# Binding a basic helical surface: a 67-residue minibinder against a gluconate 2-dehydrogenase subunit 3 family protein

## The chemical problem of the site

The target is a bacterial protein of the gluconate 2-dehydrogenase subunit 3 family, and the chain shown may be one domain of it. Its binding site is built mostly from helices and mixes two characters. Greasy and aromatic side chains (L51, F52, W74, F146, A147, L155) lie among threonines and a set of basic residues (K82, R131, K138, R152, R170). A binder must fill the apolar hollows while placing polar and charged groups where the target can answer them.

Target sequence: MGLVTVALGGATAGGFIVSHSRLYPDAEPATALRFLERREYAIVAALADTLFPPGNSIGLTGMEARVPEYIDRWLDGLSADKASEYRMMLLVFEHGTLAFGLRARRFTDLPLLARERYLRRWETTRVYSRRMLATALKTSLGTAYFAHPEVRASLGVRSSCKTPADEAPREEWL

Starting design: MTELEKKLKELAKLFVENMDKGAERFKELKKEQGLDPDDDFLEEIKKHVAELESEETIEAYLNFLFS

Computed backbone of the complex, before any changes:
Amino acid sequence: MGLVTVALGGATAGGFIVSHSRLYPDAEPATALRFLERREYAIVAALADTLFPPGNSIGLTGMEARVPEYIDRWLDGLSADKASEYRMMLLVFEHGTLAFGLRARRFTDLPLLARERYLRRWETTRVYSRRMLATALKTSLGTAYFAHPEVRASLGVRSSCKTPADEAPREEWL
Amino acid sequence: MTELEKKLKELAKLFVENMDKGAERFKELKKEQGLDPDDDFLEEIKKHVAELESEETIEAYLNFLFS
């Protein structure tokens, strides 16, 4: 059992999120997932990279702020019904590219600029329920990002002793 | 700095001073910008704003929500 075999197995278990804009392919979580399936994790990771890309004015990317891991633990603490609703929103968003003329490409397969445009179309469509889905995703990821101690520190605020997992008001979103 | 950015800075200050007045002003600004002022998210936003505590962090969060 050579180094190559172990390295490939390690690559699937370890996180190799080297580039925030291009490579979050079946992204490897920093910790074991509690709720999200790997595809769902990849959708959240792509959203985090889209909303908080490299070079944003705050400094940390969504992945550096560990947004997907926050969402995973937050969902694990929700009621099954509310967590299932969020899971459905992720899948609808991932596959909604077919409805917006992006044909055989899922949201997670899009490059950064196309992901930004796709999200904008959800935010600005005439269909109310689609705008609400986009708002729910954006708001939840924003909560995760701005709860991160290093994000808050870069804005001139000392870290709080509170943990983000204790404060998941999902019910108001749905 | 845009007019919206100035208004969001003042909104962050208002949230720190009085959460309910901040929430009402938030809804007004959403409407002014032609955005959905959906009350369904307001209670979550209020809880998060309370956790952030500082005007600077609240201002950044608000700029994100309005972007």

In the starting model, helix 4 of the binder supplies T57, A60, Y61 and F64, helix 3 supplies F41, H48 and L52, and D36 in the preceding loop forms a salt bridge with R131. Structures and outcomes alike are computed, the effect of each sequence change being inferred from how a structure prediction model rates the interface, and nothing here is measured.

## The aromatic face of helix 4 and its neighbours on helix 3

The first candidate changes Y to F at position 61, on helix 4. The tyrosine rests against G142 and F146 of the target. The sequence containing this edit is predicted to bind the target more loosely, so the starting design remains the best design so far. F61 keeps both contacts and adds T143, while the whole binder shifts in its modelled pose. The contacts alone do not account for the loss.

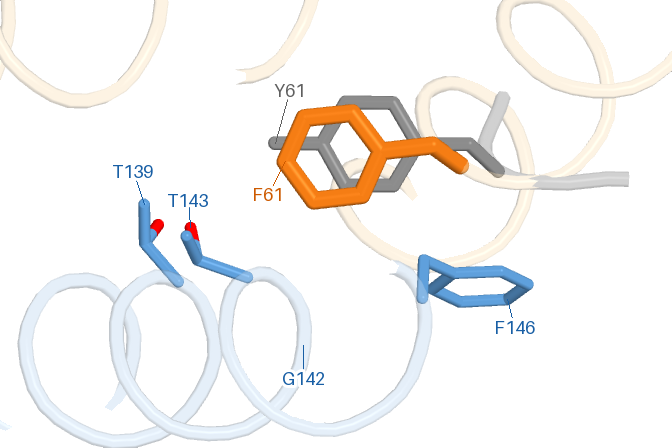
Close-up of Y to F at position 61, with the old side chain in gray, the new one in orange and target residues T139, G142, T143 and F146 in blue. Here and below, any dashes link polar atoms that lie close in one sampled model; a bond that most other predictions lack is treated as absent in the text.

The next candidate carries two edits on helix 3, D to S at position 40 and E to A at position 44. Neither acidic residue has a steady contact with the target. Introduced into the best design so far, the pair produces a large predicted loss in binding, and the starting design stays in place. The model no longer settles on a reliable placement, so new contacts cannot be read. Both edits remove negative charge facing a basic target, which may contribute, but the two are not separated.

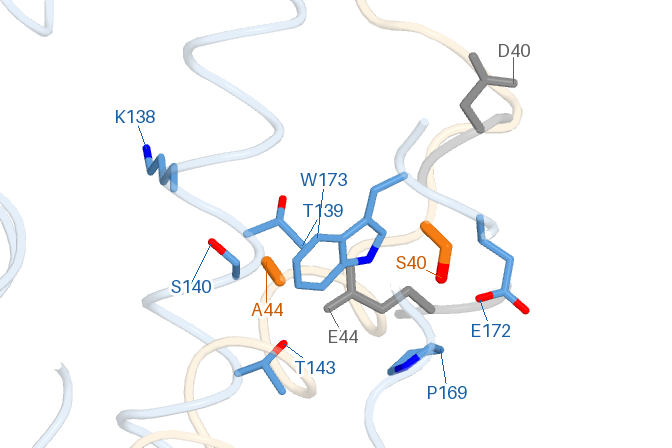
Close-up of D to S at position 40 and E to A at position 44, laid onto the earlier design's pose, near target residues K138, T139, S140 and T143.

Another candidate combines H to F at position 48 with Y to W at position 61. H48, on helix 3, packs against T143, and Y61 against G142 and F146. Together the edits are predicted to weaken binding to the target greatly, and the best design so far is unchanged. With no dependable pose, neither aromatic replacement can be singled out as the cause.

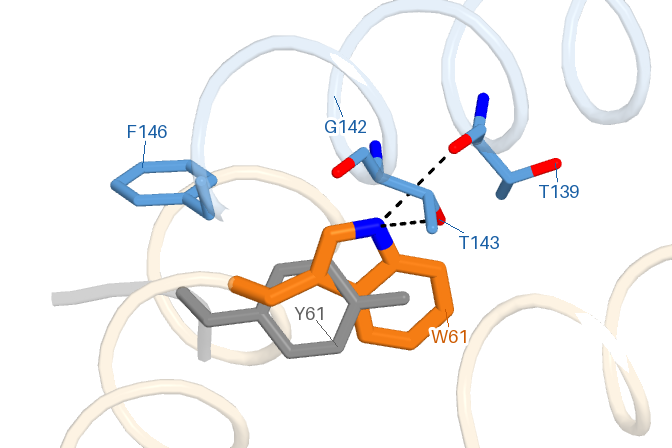
Close-up of Y to W at position 61, with target residues T139, G142, T143 and F146.

The following candidate changes F to V at position 64, near the end of helix 4. This phenylalanine touches L51, F52, K138, G142 and F146, and its backbone hydrogen-bonds to K138. Predicted binding affinity following the edit turns out far lower, and the starting design is kept. The pose is again unreliable. Valine is smaller and lacks an aromatic ring, so it probably fills this broad apolar contact poorly.

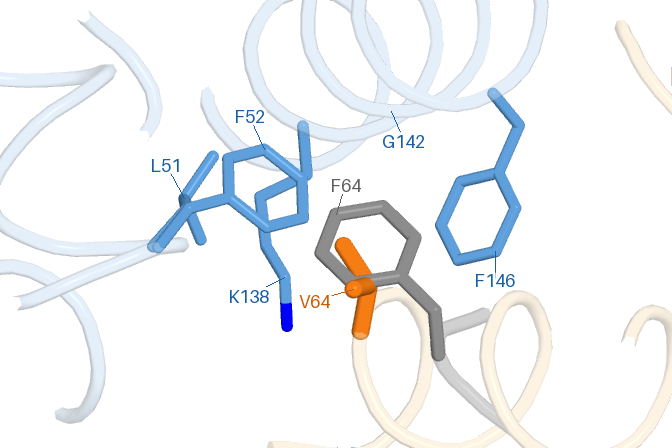
Close-up of F to V at position 64, with target residues L51, F52, K138, G142 and F146.

Position 48 changes from H to F once more, now alongside Y to F at position 61. The old residues make the contacts already described, with T143 and with G142 and F146. The sequence containing both edits is predicted to bind the target much more loosely, and it is set aside. No trustworthy pose emerges. Since F61 alone costs less, the pairing appears more harmful than that edit by itself.

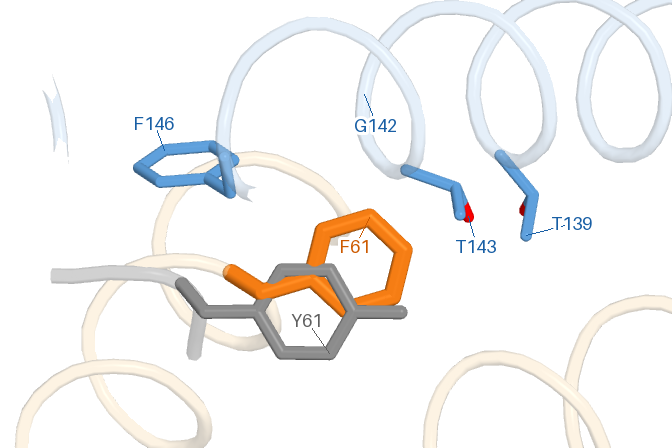
Close-up of Y to F at position 61, with target residues T139, G142, T143 and F146.

## The loop before helix 3 and the surfaces it orients

This candidate changes L to E at position 35, in the loop before helix 3, and E to D at position 44. Neither old residue holds a steady target contact. Introduced into the best design so far, the two edits produce a large predicted gain in binding, and the candidate becomes the new best. E35 now packs on M132 and T135 and hydrogen-bonds to T135, while D44 forms a salt bridge with K82. The pose shifts: the backbones of G34 and D36 gain hydrogen bonds to R131 and Y128, but the D36 salt bridge with R131 disappears. New polar and charged partners plausibly explain the gain, though the share of each edit is unknown.

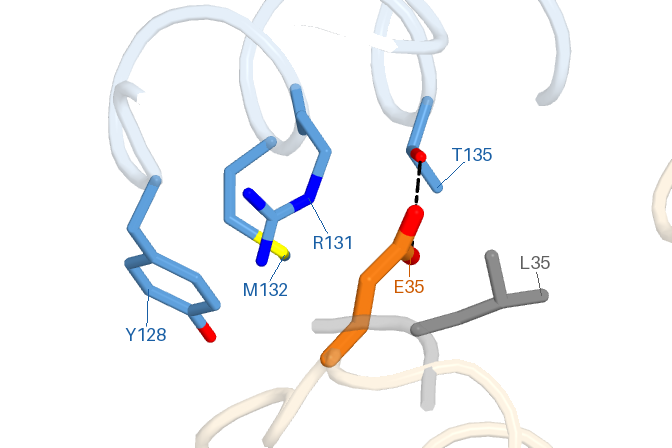
Close-up of L to E at position 35, with the old binder laid onto the new pose and target residues Y128, R131, M132 and T135.

The next candidate changes L to Y at position 65, on helix 4, where leucine lies against K138 and T139. The edit is predicted to weaken binding to the target, and the design with E35 and D44 stays the best design so far. Y65 touches T135 instead. E35 exchanges its contacts with M132 and T135 for a salt bridge with R131, so the larger side chain may disturb the neighbouring loop.

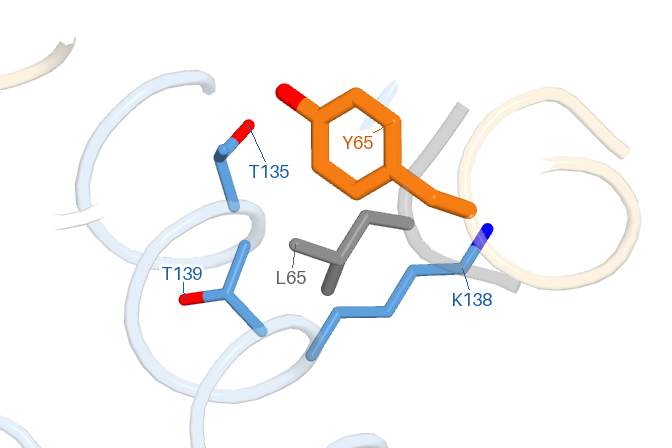
Close-up of L to Y at position 65, with target residues T135, K138 and T139.

Two helix 4 edits come together next, Y to P at position 61 and F to Y at position 64. In the current best, the Y61 side chain hydrogen-bonds to T143 and to the backbone of T139, and packs on G142, T143 and F146. F64 retains its broad apolar contact. Predicted binding affinity following the pair turns out far lower, and neither edit is carried forward. The pose is not reliable. Proline commonly disrupts helices, a likely contributor, but the effect of Y64 remains unseparated.

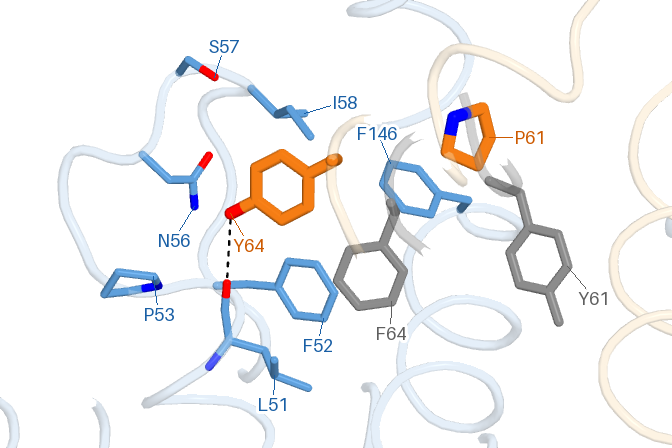
Close-up of Y to P at position 61 and F to Y at position 64, with target residues L51, F52 and F146 among those drawn.

Position 41, at the start of helix 3, then changes from F to Y. The phenylalanine packs on T135, A136 and T139. The sequence containing the edit is predicted to bind the target much more loosely, and F41 is retained. Y41 gains a hydrogen bond to T139 but loses A136, and elsewhere the D44 salt bridge with K82 and the H48 contact with W74 vanish. The added polar hydroxyl seems not to repay those losses.

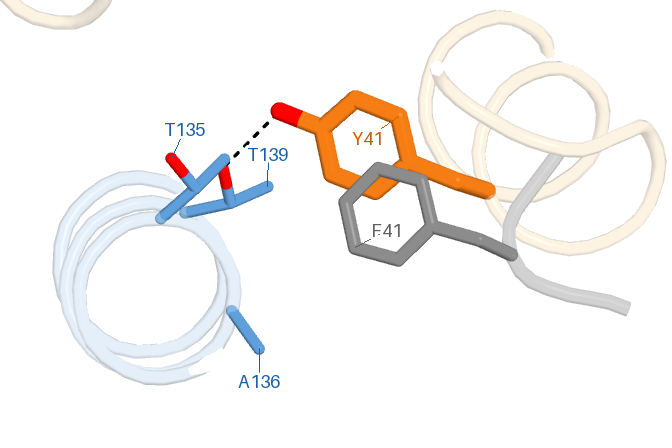
Close-up of F to Y at position 41, with target residues T135, A136 and T139.

## The turn between helices and the length of helix 3

Here E changes to K at position 53, in the loop between helices 3 and 4. The glutamate forms a salt bridge with R152. Introduced into the best design so far, the edit produces a predicted gain in binding, and K53 is carried forward. The lysine makes only slight contact with R152 and R170. Placing a positive charge near two arginines would ordinarily look unfavourable, and the contacts do not explain the gain.

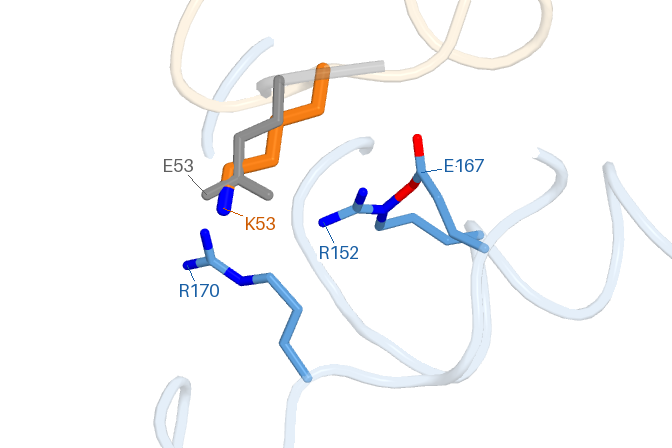
Close-up of E to K at position 53, with target residues R152, E167 and R170.

A single edit, H to F at position 48, follows. In this background the histidine packs on W74, S140 and T143 and hydrogen-bonds to T143. The edit is predicted to weaken binding to the target, and H48 is kept. F48 turns towards F146 and A147 while holding T143. The hydrogen bond is gone, as is the D44 salt bridge with K82, so lost polar pairing may outweigh the new apolar contact.

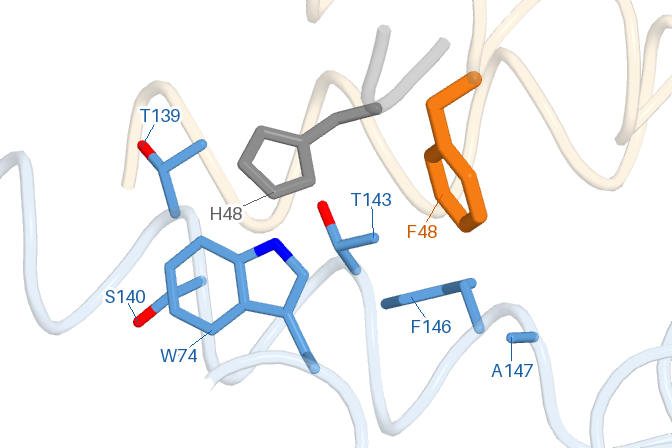
Close-up of H to F at position 48, with target residues W74, S140, T143, F146 and A147.

The next candidate changes D to E at position 44, where aspartate pairs with K82. Predicted binding affinity following the edit turns out essentially unchanged, and the best design so far stands. E44 forms the same salt bridge, which suggests that the negative charge matters more here than the length of the side chain.

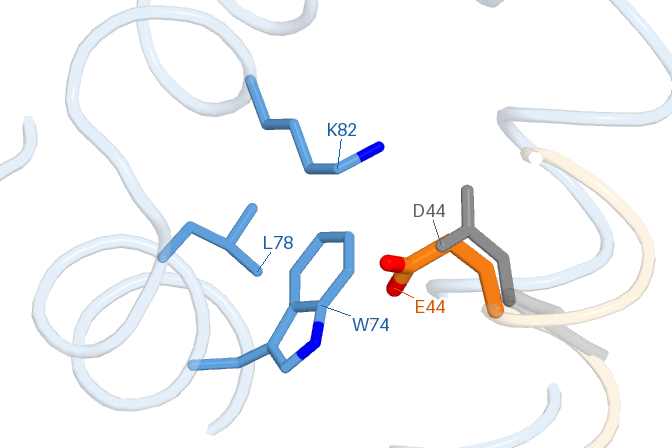
Close-up of D to E at position 44, with target residues W74, L78 and K82.

Position 61 changes again, from Y to E. The tyrosine's packing and its hydrogen bonds to T143 and the T139 backbone are all at stake. The sequence containing the edit is predicted to bind the target much more loosely, and Y61 stays. E61 has no steady contact, and the binder adopts a different pose. A charged side chain without a ring is probably a poor substitute beside F146.

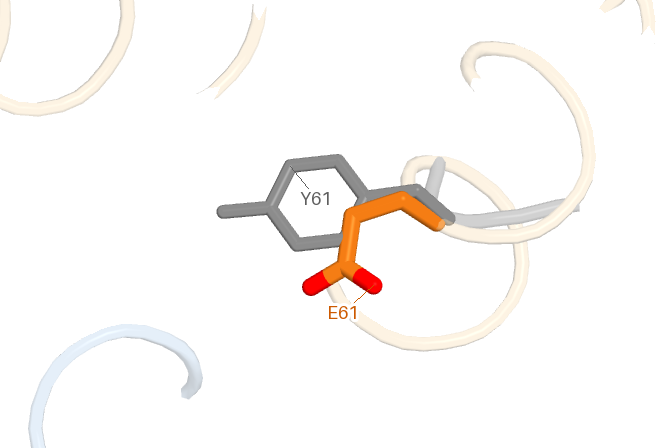
Close-up of Y to E at position 61, with the old binder laid onto the new pose and no target residue close enough to be drawn.

On helix 3, E changes to K at position 51. The glutamate only grazes Y70 and T143. Introduced into the best design so far, the edit produces no clear net change in predicted binding, and it is not adopted. K51 hydrogen-bonds to Y70 and lies against E172, and K53 now packs on R152. These extra contacts bring no visible benefit, and the model gives no clear reason.

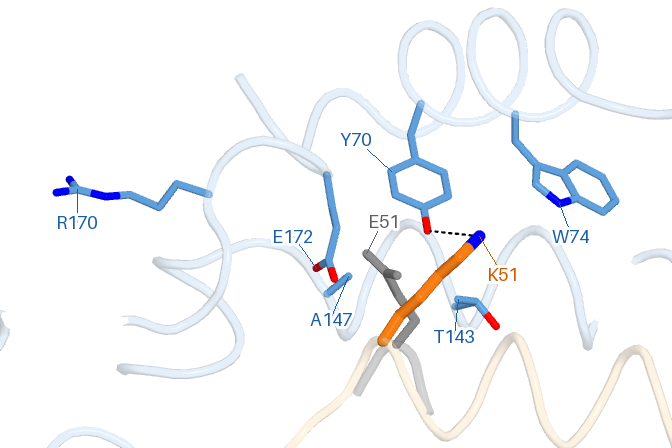
Close-up of E to K at position 51, with target residues Y70, T143 and E172 among those drawn.

## Across helices 3 and 4

The pair H to F at position 48 and Y to W at position 61 now returns in the improved background. H48 contacts W74, S140 and T143, and Y61 keeps its mixed packing and hydrogen bonding. Together the edits are predicted to leave binding about unchanged, and the best design so far is retained. W61 preserves both hydrogen bonds and the packing on G142 and F146, while F48 holds W74, S140 and T143 and adds T139. Because F48 alone is predicted to cost binding, W61 may compensate for it, though W61 is never seen alone.

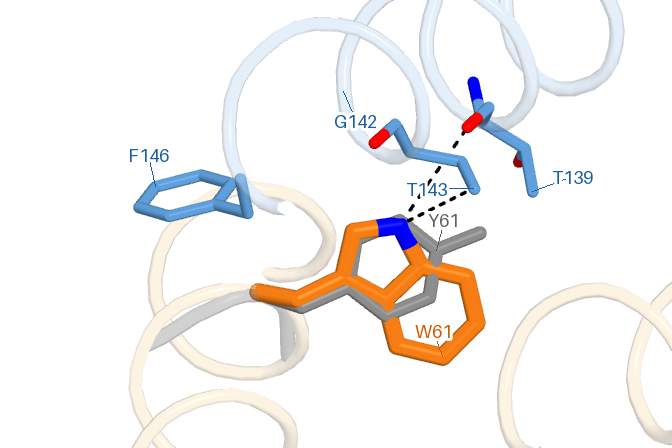
Close-up of Y to W at position 61, with target residues T139, G142, T143 and F146.

The following candidate changes L to R at position 65, where leucine packs on K138 and T139. Predicted binding affinity following the edit turns out far lower, and L65 remains. No reliable pose is available. Bringing a positive charge towards K138 is a probable source of repulsion.

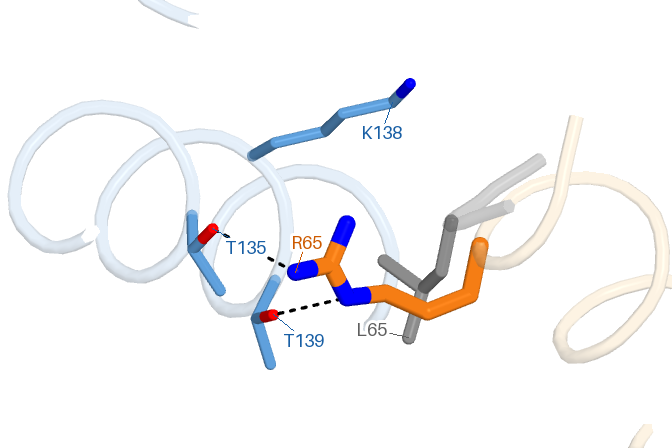
Close-up of L to R at position 65, with target residues T135, K138 and T139.

Two edits then introduce larger rings, E to W at position 51 and T to F at position 57. E51 lightly touches Y70 and T143, and T57 packs on F146. The sequence containing both is predicted to bind the target much more loosely, and neither edit is kept. The placement is unreliable. Added bulk may be hard to accommodate, but the pair does not show at which position.

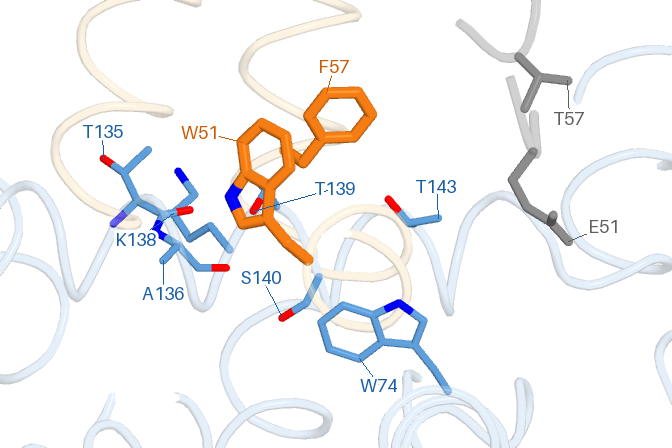
Close-up of E to W at position 51 and T to F at position 57, laid onto the earlier design's pose, near target residues W74, S140 and T143.

A to V at position 60, on helix 4, is the next edit. The alanine sits against F146 and L155. Introduced into the best design so far, valine produces no clear net change in predicted binding, and A60 is kept. V60 touches the same two residues, so this apolar spot appears to tolerate a little more bulk without rewarding it.

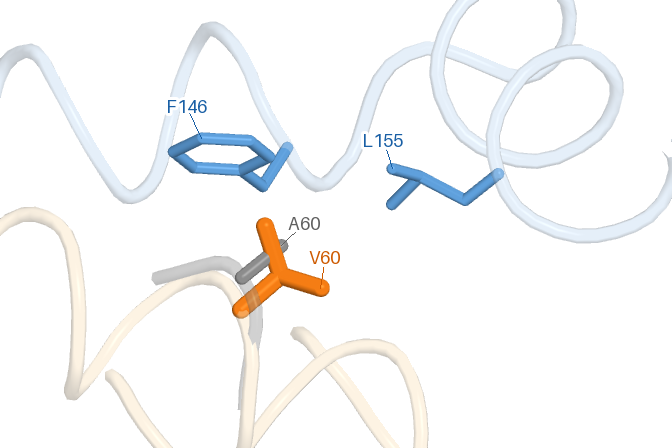
Close-up of A to V at position 60, with target residues F146 and L155.

## The final design

The overall best is the starting sequence with E35, D44 and K53, and its predicted binding is far better than that of the start.

Final design: MTELEKKLKELAKLFVENMDKGAERFKELKKEQGEDPDDDFLEDIKKHVAELKSEETIEAYLNFLFS

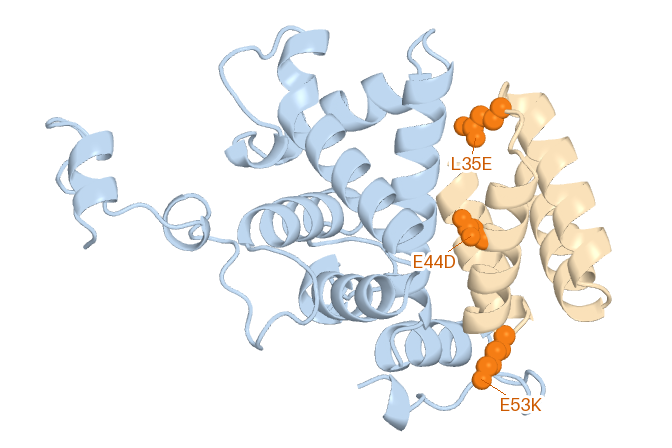
The whole final complex, with the target in pale blue, the binder in pale orange and the side chains that differ from the start as orange spheres.

## What this target wants from a binder

The predictions favor an apolar and aromatic core framed by well-placed polar groups. F64 is best kept as phenylalanine against L51, F52 and F146: valine is predicted to fail there, while tyrosine appears only beside a proline edit. F41 also favors a plain phenyl ring over tyrosine. At position 65, leucine is preferred to both tyrosine and arginine, and at position 60 a small apolar residue suffices.

Position 61 calls for a ring that can also hydrogen-bond. Tyrosine serves, phenylalanine is weaker and glutamate much worse, while tryptophan looks acceptable only in company with F48. H48 is favored over phenylalanine when changed alone, consistent with a polar partner for T143.

Around this core, an acidic residue at position 44 suits K82, with aspartate and glutamate about equal. E35 suits the surface near T135, although its benefit arrives together with D44. K53 is favored for reasons the contacts leave open, a caution against reading every nearby charge too simply. At position 51, lysine is tolerated without gain. The predictions advise against putting charge at position 61, positive charge at position 65, or proline at position 61, the last with the doubt that it was paired. They also counsel caution about large rings at positions 51 and 57 together.